Engineer: The target is a type III toxin-antitoxin system ToxN/AbiQ family toxin from Clostridia, possibly just one domain of it.

Target sequence: MKIAFYNVDLDYIDYLKKFESAHRGFTRVPNVQYRSGNNKFFYGTVLNIQRIDYFVPISSKQHNREDDIQIKPKNDKYCKEYATLRFVYMLPIPHQCITMLNISEISNNIQKERVRKEFAYCWKFKT

Starting minibinder: MSLAEELREIIELAAAFFSKNHPKVKRFARIAEELIKKFDKGSPDEVLFEAITSFARIMSRAGDDDGVDDEEYKRIRRKYKRFLRRLIQ

Modelled complex:
Amino acid sequence: MKIAFYNVDLDYIDYLKKFESAHRGFTRVPNVQYRSGNNKFFYGTVLNIQRIDYFVPISSKQHNREDDIQIKPKNDKYCKEYATLRFVYMLPIPHQCITMLNISEISNNIQKERVRKEFAYCWKFKT
Amino acid sequence: MSLAEELREIIELAAAFFSKNHPKVKRFARIAEELIKKFDKGSPDEVLFEAITSFARIMSRAGDDDGVDDEEYKRIRRKYKRFLRRLIQ
């Protein structure tokens, strides 16, 4: 129930994709790995229902649909770069498949500062 | 008001809106009504995940329709955004 950024077990995501595809013939489980090999983070927990926690993927792409919440940490009106919480892709994730992101341990300093600012922006949602 | 009750009310507003409008969005009225029935027949909490993700899809698709600029649609969208903001607090 702690609001934070999380890493998700890729094997779990693959399981969900295969399970959904087998039952529907397609999947709505998002791709969570960028071309660089880095993973998307998840925001949550946003719901807890009968001891199941739900998480929303953070996309580095800009989206502004009705189910999207923008993360705009840069205070520059000319900057169009922002990240997006995409509720349409909200997923239940077991605790053994989720790990809280430790921002201080991100090795790339540019990514670390970007993520720190994004999380600080998301912390403002509490007010 | 519980999260389930709040979402159910928003879906009811959307169902009424979709029913009154362009034939392309009328199928979204049926989907919204099926979600409402599930709230009435089952445990509201058990339906909440399905309702959020399914409603997100029909709202997004309806937003691509010519009816997007309608003031009633915009009001429903604001209610839904407010609901989502409760979840991320």

Analyst: Every structure and every change in binding here comes from prediction, not measurement.

Engineer: The first round is R57->E, in the binder's third helix. What happens?

Analyst: It ranks about the same, so the starting sequence remains the working design. The arginine rests against the target's V88 and R28, close to a like charge. Glutamate removes that repulsion but makes no lasting contact, so the two effects may cancel.

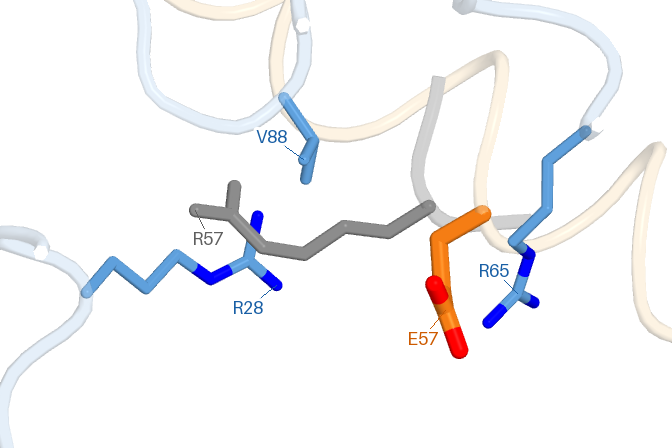
R57->E near the target's R28, R65 and V88, with the old side chain gray, the new one orange and target residues blue. The close-ups each come from a single predicted structure, whose polar contacts are dashed; some don't hold up in repeat predictions, and the text doesn't count them.

Engineer: What about I88->F, at the end of the fourth helix?

Analyst: That is a large predicted loss. The isoleucine nestles among the target's Y43, L85, F87 and F125, with a backbone hydrogen bond to Y43. Phenylalanine keeps the bond but trades F87 for C122. A rigid ring may fit this hydrophobic pocket poorly.

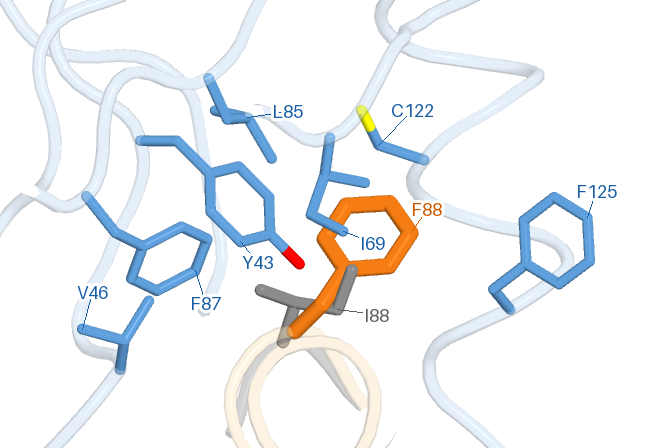
I88->F among the target's Y43, V46, I69, L85, F87, C122 and F125.

Engineer: And I88->W?

Analyst: It also ranks far lower. Tryptophan reaches the target's I69, Y121 and C122, yet it too gives up F87. Touching more residues does not guarantee a better fit, and I88 stays.

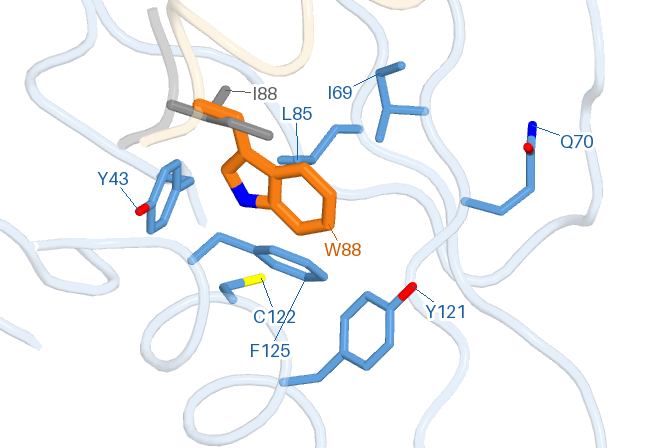
I88->W among the target's Y43, I69, Q70, L85, Y121, C122 and F125.

Engineer: How does A56->L fare, in the third helix?

Analyst: Computed binding goes down sharply. Alanine lies against the target's D67 and V88, while leucine keeps D67 and exchanges V88 for F87. The helix probably sits too close to the target here to take the extra bulk.

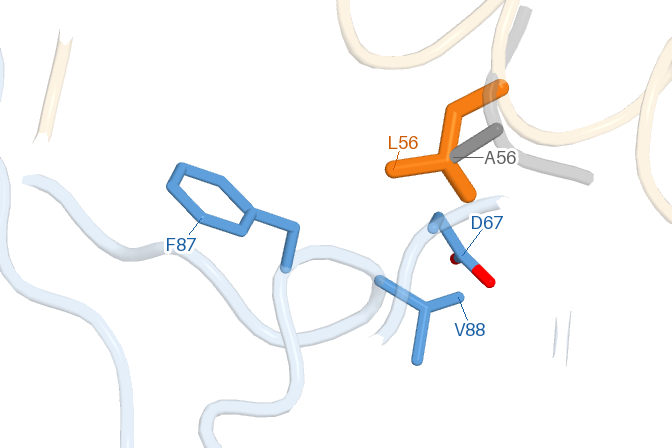
A56->L beside the target's D67, F87 and V88.

Engineer: What does R77->K do, in the fourth helix?

Analyst: Predicted binding is essentially unchanged, and R77 stays. Both side chains lie against the target's E66, and either offers a long, positively charged partner for that acid.

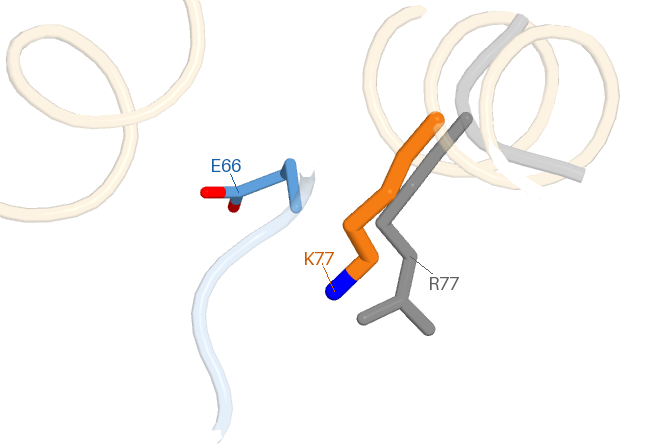
R77->K next to the target's E66.

Engineer: Further along that helix, what about L87->K?

Analyst: It is a far poorer predicted binder. The leucine covers the target's L47 and F87. With lysine, the binder cannot be placed reliably, so there are no new contacts to read. A charge is presumably costly on that nonpolar patch.

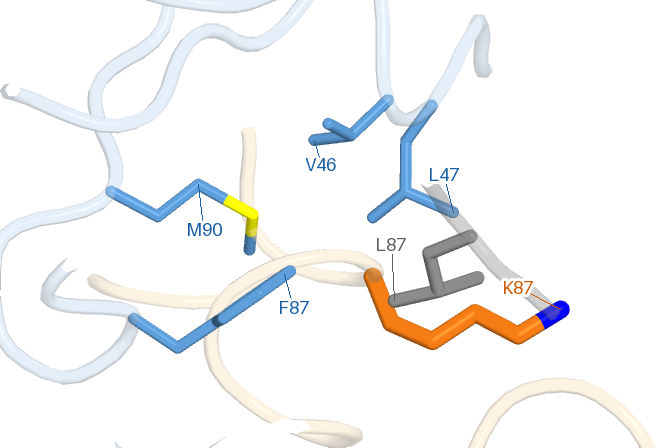
L87->K, laid onto the earlier design's pose, with the target's V46, L47, F87 and M90.

Engineer: What comes of I88->L?

Analyst: It ranks higher and becomes the working design. Leucine keeps the backbone hydrogen bond to the target's Y43 and all of isoleucine's neighbors, including F87, and adds I69. The size is the same, but branching further from the backbone seems to fill the pocket better.

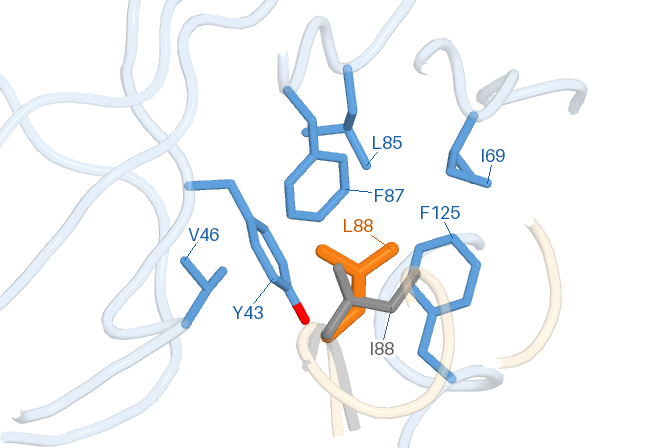
I88->L among the target's Y43, V46, I69, L85, F87 and F125.

Engineer: With L88 in place, how does L84->Y compare?

Analyst: It is predicted to diminish binding greatly. Both residues touch the target's D67, I69 and F87, so those contacts don't explain it. Elsewhere, the binder's S60 loses a hydrogen bond to the target's D67, and its Q89 leaves the target's K126. The bulky ring may be nudging the binder out of place.

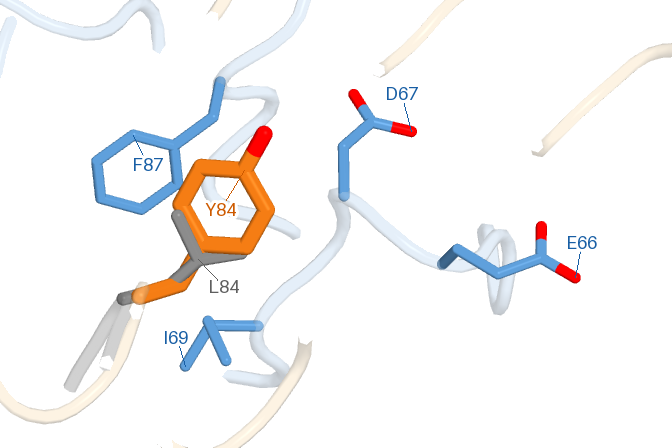
L84->Y against the target's E66, D67, I69 and F87.

Engineer: And S60->D, in the third helix?

Analyst: Computed binding goes down. Serine touches the target's R65 and hydrogen-bonds to its D67. Aspartate forms a salt bridge with R65 but drops that bond. Bringing a negative charge near the target's acidic E66 and D67 may cost more than the bridge returns.

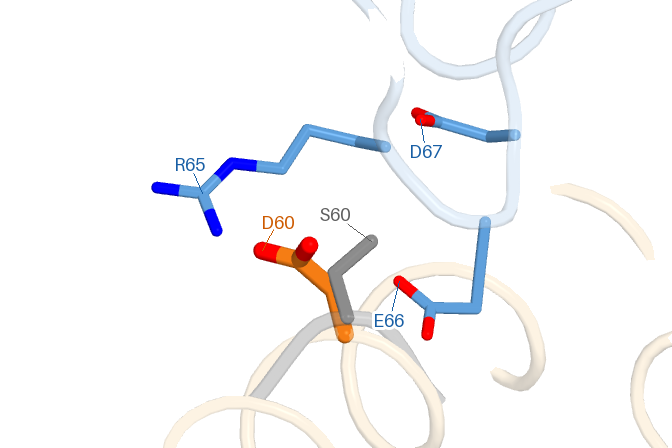
S60->D beside the target's R65, E66 and D67.

Engineer: What does L87->R give?

Analyst: A large predicted loss. Leucine's contacts with the target's L47 and F87 give way to an uncertain binding arrangement. As with lysine, a long hydrocarbon stem apparently cannot make up for a charged tip.

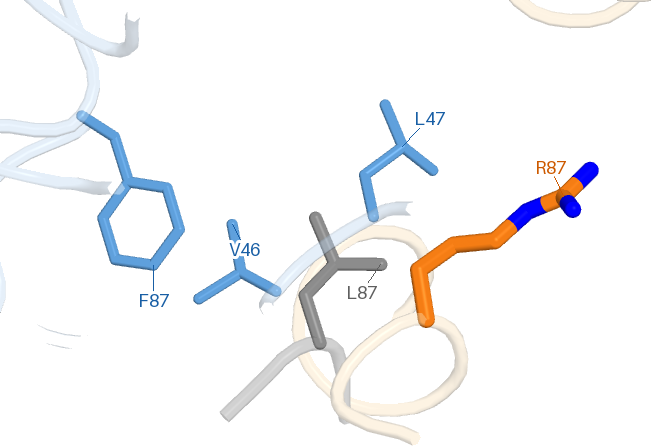
L87->R near the target's V46, L47 and F87.

Engineer: How about F49->P, early in the third helix?

Analyst: That is predicted to boost binding, and it joins L88 in the working design. Phenylalanine lies against the target's Y54, M90 and P92. The smaller proline keeps Y54, lets go of the others and meets the target's I49. Proline often disrupts helices but can be tolerated near their beginnings. It may stiffen this turn or allow a closer approach, though the contacts alone don't settle why it helps.

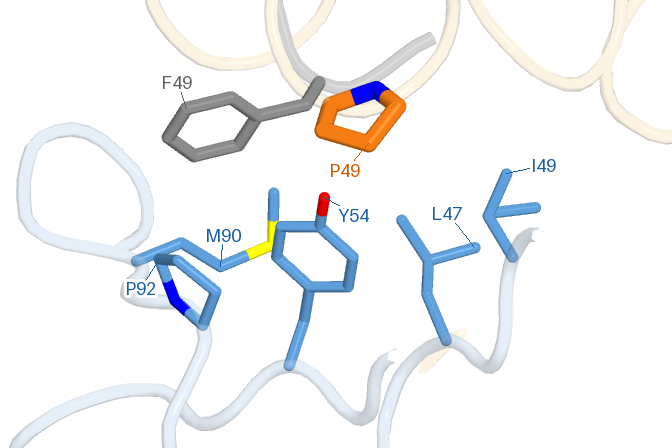
F49->P with the target's L47, I49, Y54, M90 and P92.

Engineer: On that design, what happens with L87->E?

Analyst: It ranks far lower. Where leucine meets the target's L47 and F87, glutamate leaves the complex without a dependable predicted arrangement. Charges of both signs fare badly, which suggests that the patch needs a hydrophobic partner.

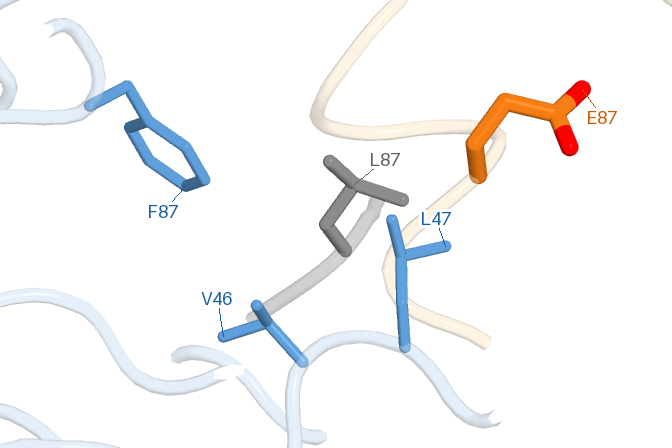
L87->E, laid onto the earlier design's pose, with the target's V46, L47 and F87.

Engineer: What about D64->E, at the far end of the third helix?

Analyst: Computed binding holds about level, so D64 stays. Both acids form a salt bridge with the target's R65, and the longer glutamate also leans against it. Meanwhile, the binder's K81 loses its hydrogen bond to the backbone of the target's E66. The charge seems to matter more than the reach.

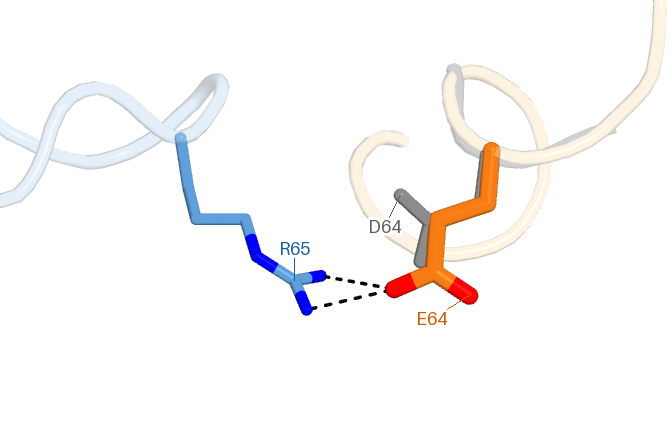
D64->E facing the target's R65.

Engineer: And L84->M?

Analyst: There is no clear predicted gain or loss, and L84 is kept. Methionine meets the same target residues, D67, I69 and F87. Nearby contacts shift, with the binder's P49 gaining the target's L47 and its R85 leaving the target's I69. A flexible chain of about leucine's size appears to fit where tyrosine does not.

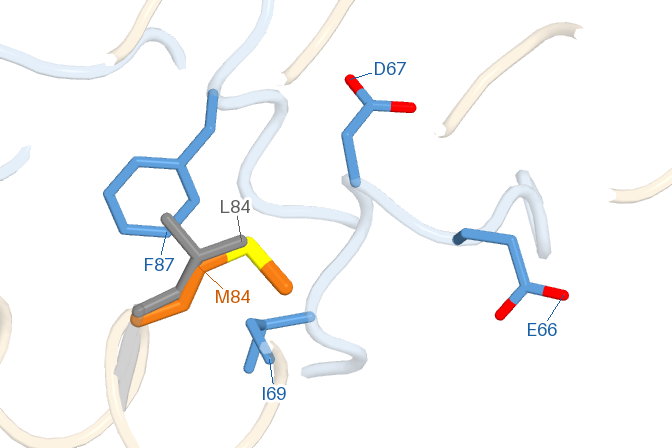
L84->M against the target's E66, D67, I69 and F87.

Engineer: How does L88->D rank?

Analyst: Far lower. Aspartate hydrogen-bonds to the target's Y43, forms a salt bridge with K126 and touches I3 and V46. However, it abandons leucine's contacts with I69, L85, F87 and F125. The new polar interactions apparently cannot repay the loss of that hydrophobic anchor.

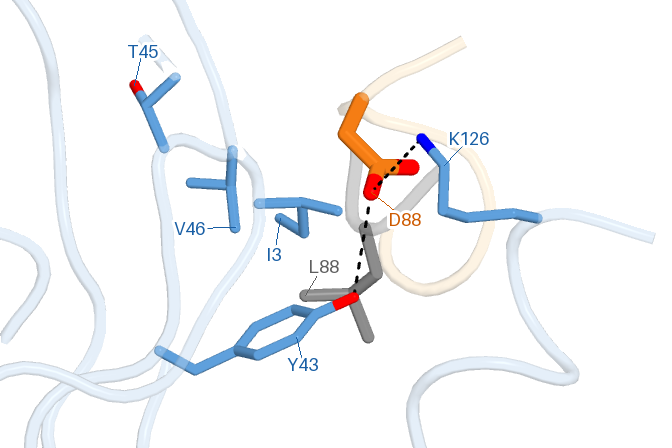
L88->D, with the old binder laid onto the new pose, near the target's I3, Y43, T45, V46 and K126.

Engineer: What does S60->M do?

Analyst: It is about as good a predicted binder, so S60 stays. In the current working design, serine simply touches the target's R65. Methionine keeps that contact, adds a backbone hydrogen bond to R65 and reaches the target's V88, while the binder's K81 loses its bond to the target's E66 backbone. There seems to be room for a longer neutral side chain, without clear benefit.

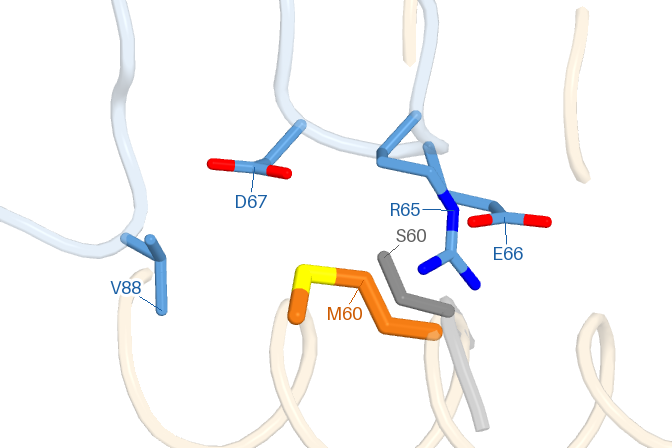
S60->M beside the target's R65, E66, D67 and V88.

Engineer: Which design comes out best overall?

Analyst: The one carrying F49->P/I88->L. It ranks far higher than the start, and its interface is predicted with confidence.

Final sequence: MSLAEELREIIELAAAFFSKNHPKVKRFARIAEELIKKFDKGSPDEVLPEAITSFARIMSRAGDDDGVDDEEYKRIRRKYKRFLRRLLQ

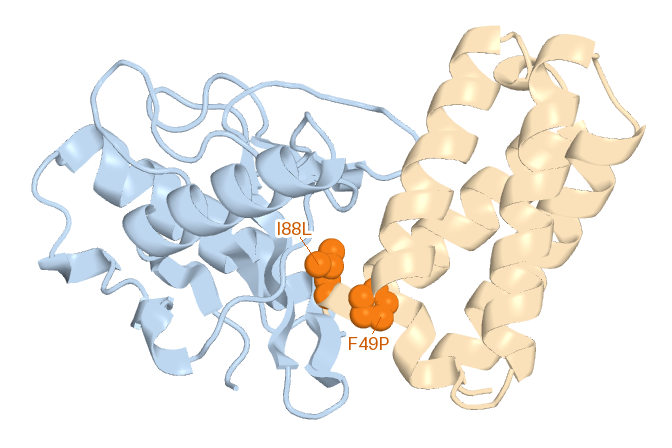
The whole final complex, with the target pale blue, the binder pale orange and the side chains changed by F49->P/I88->L as orange spheres.

Engineer: So what does this target want from a binder?

Analyst: The predictions favor medium-sized, nonaromatic hydrophobic side chains at binder positions 84, 87 and 88, gathered around the target's F87. Leucine does best at 88, in the pocket lined by the target's Y43, I69, L85, F87 and F125. Leucine also suits 87, against the target's L47, and either leucine or methionine serves at 84. In the third helix, the predictions prefer proline to phenylalanine at 49 and a small alanine to leucine at 56.

The polar contacts look more forgiving. Either acid at binder position 64 pairs with the target's R65, arginine or lysine at 77 suits its E66, and 57 tolerates either charge. The binder's Y73, Y80 and K81 also engage the target's E66 loop, though no round tests them.

The predictions argue against aromatic rings at 84 or 88, charges at 87, extra bulk at 56, and aspartate at 60 or 88, even when it makes a salt bridge.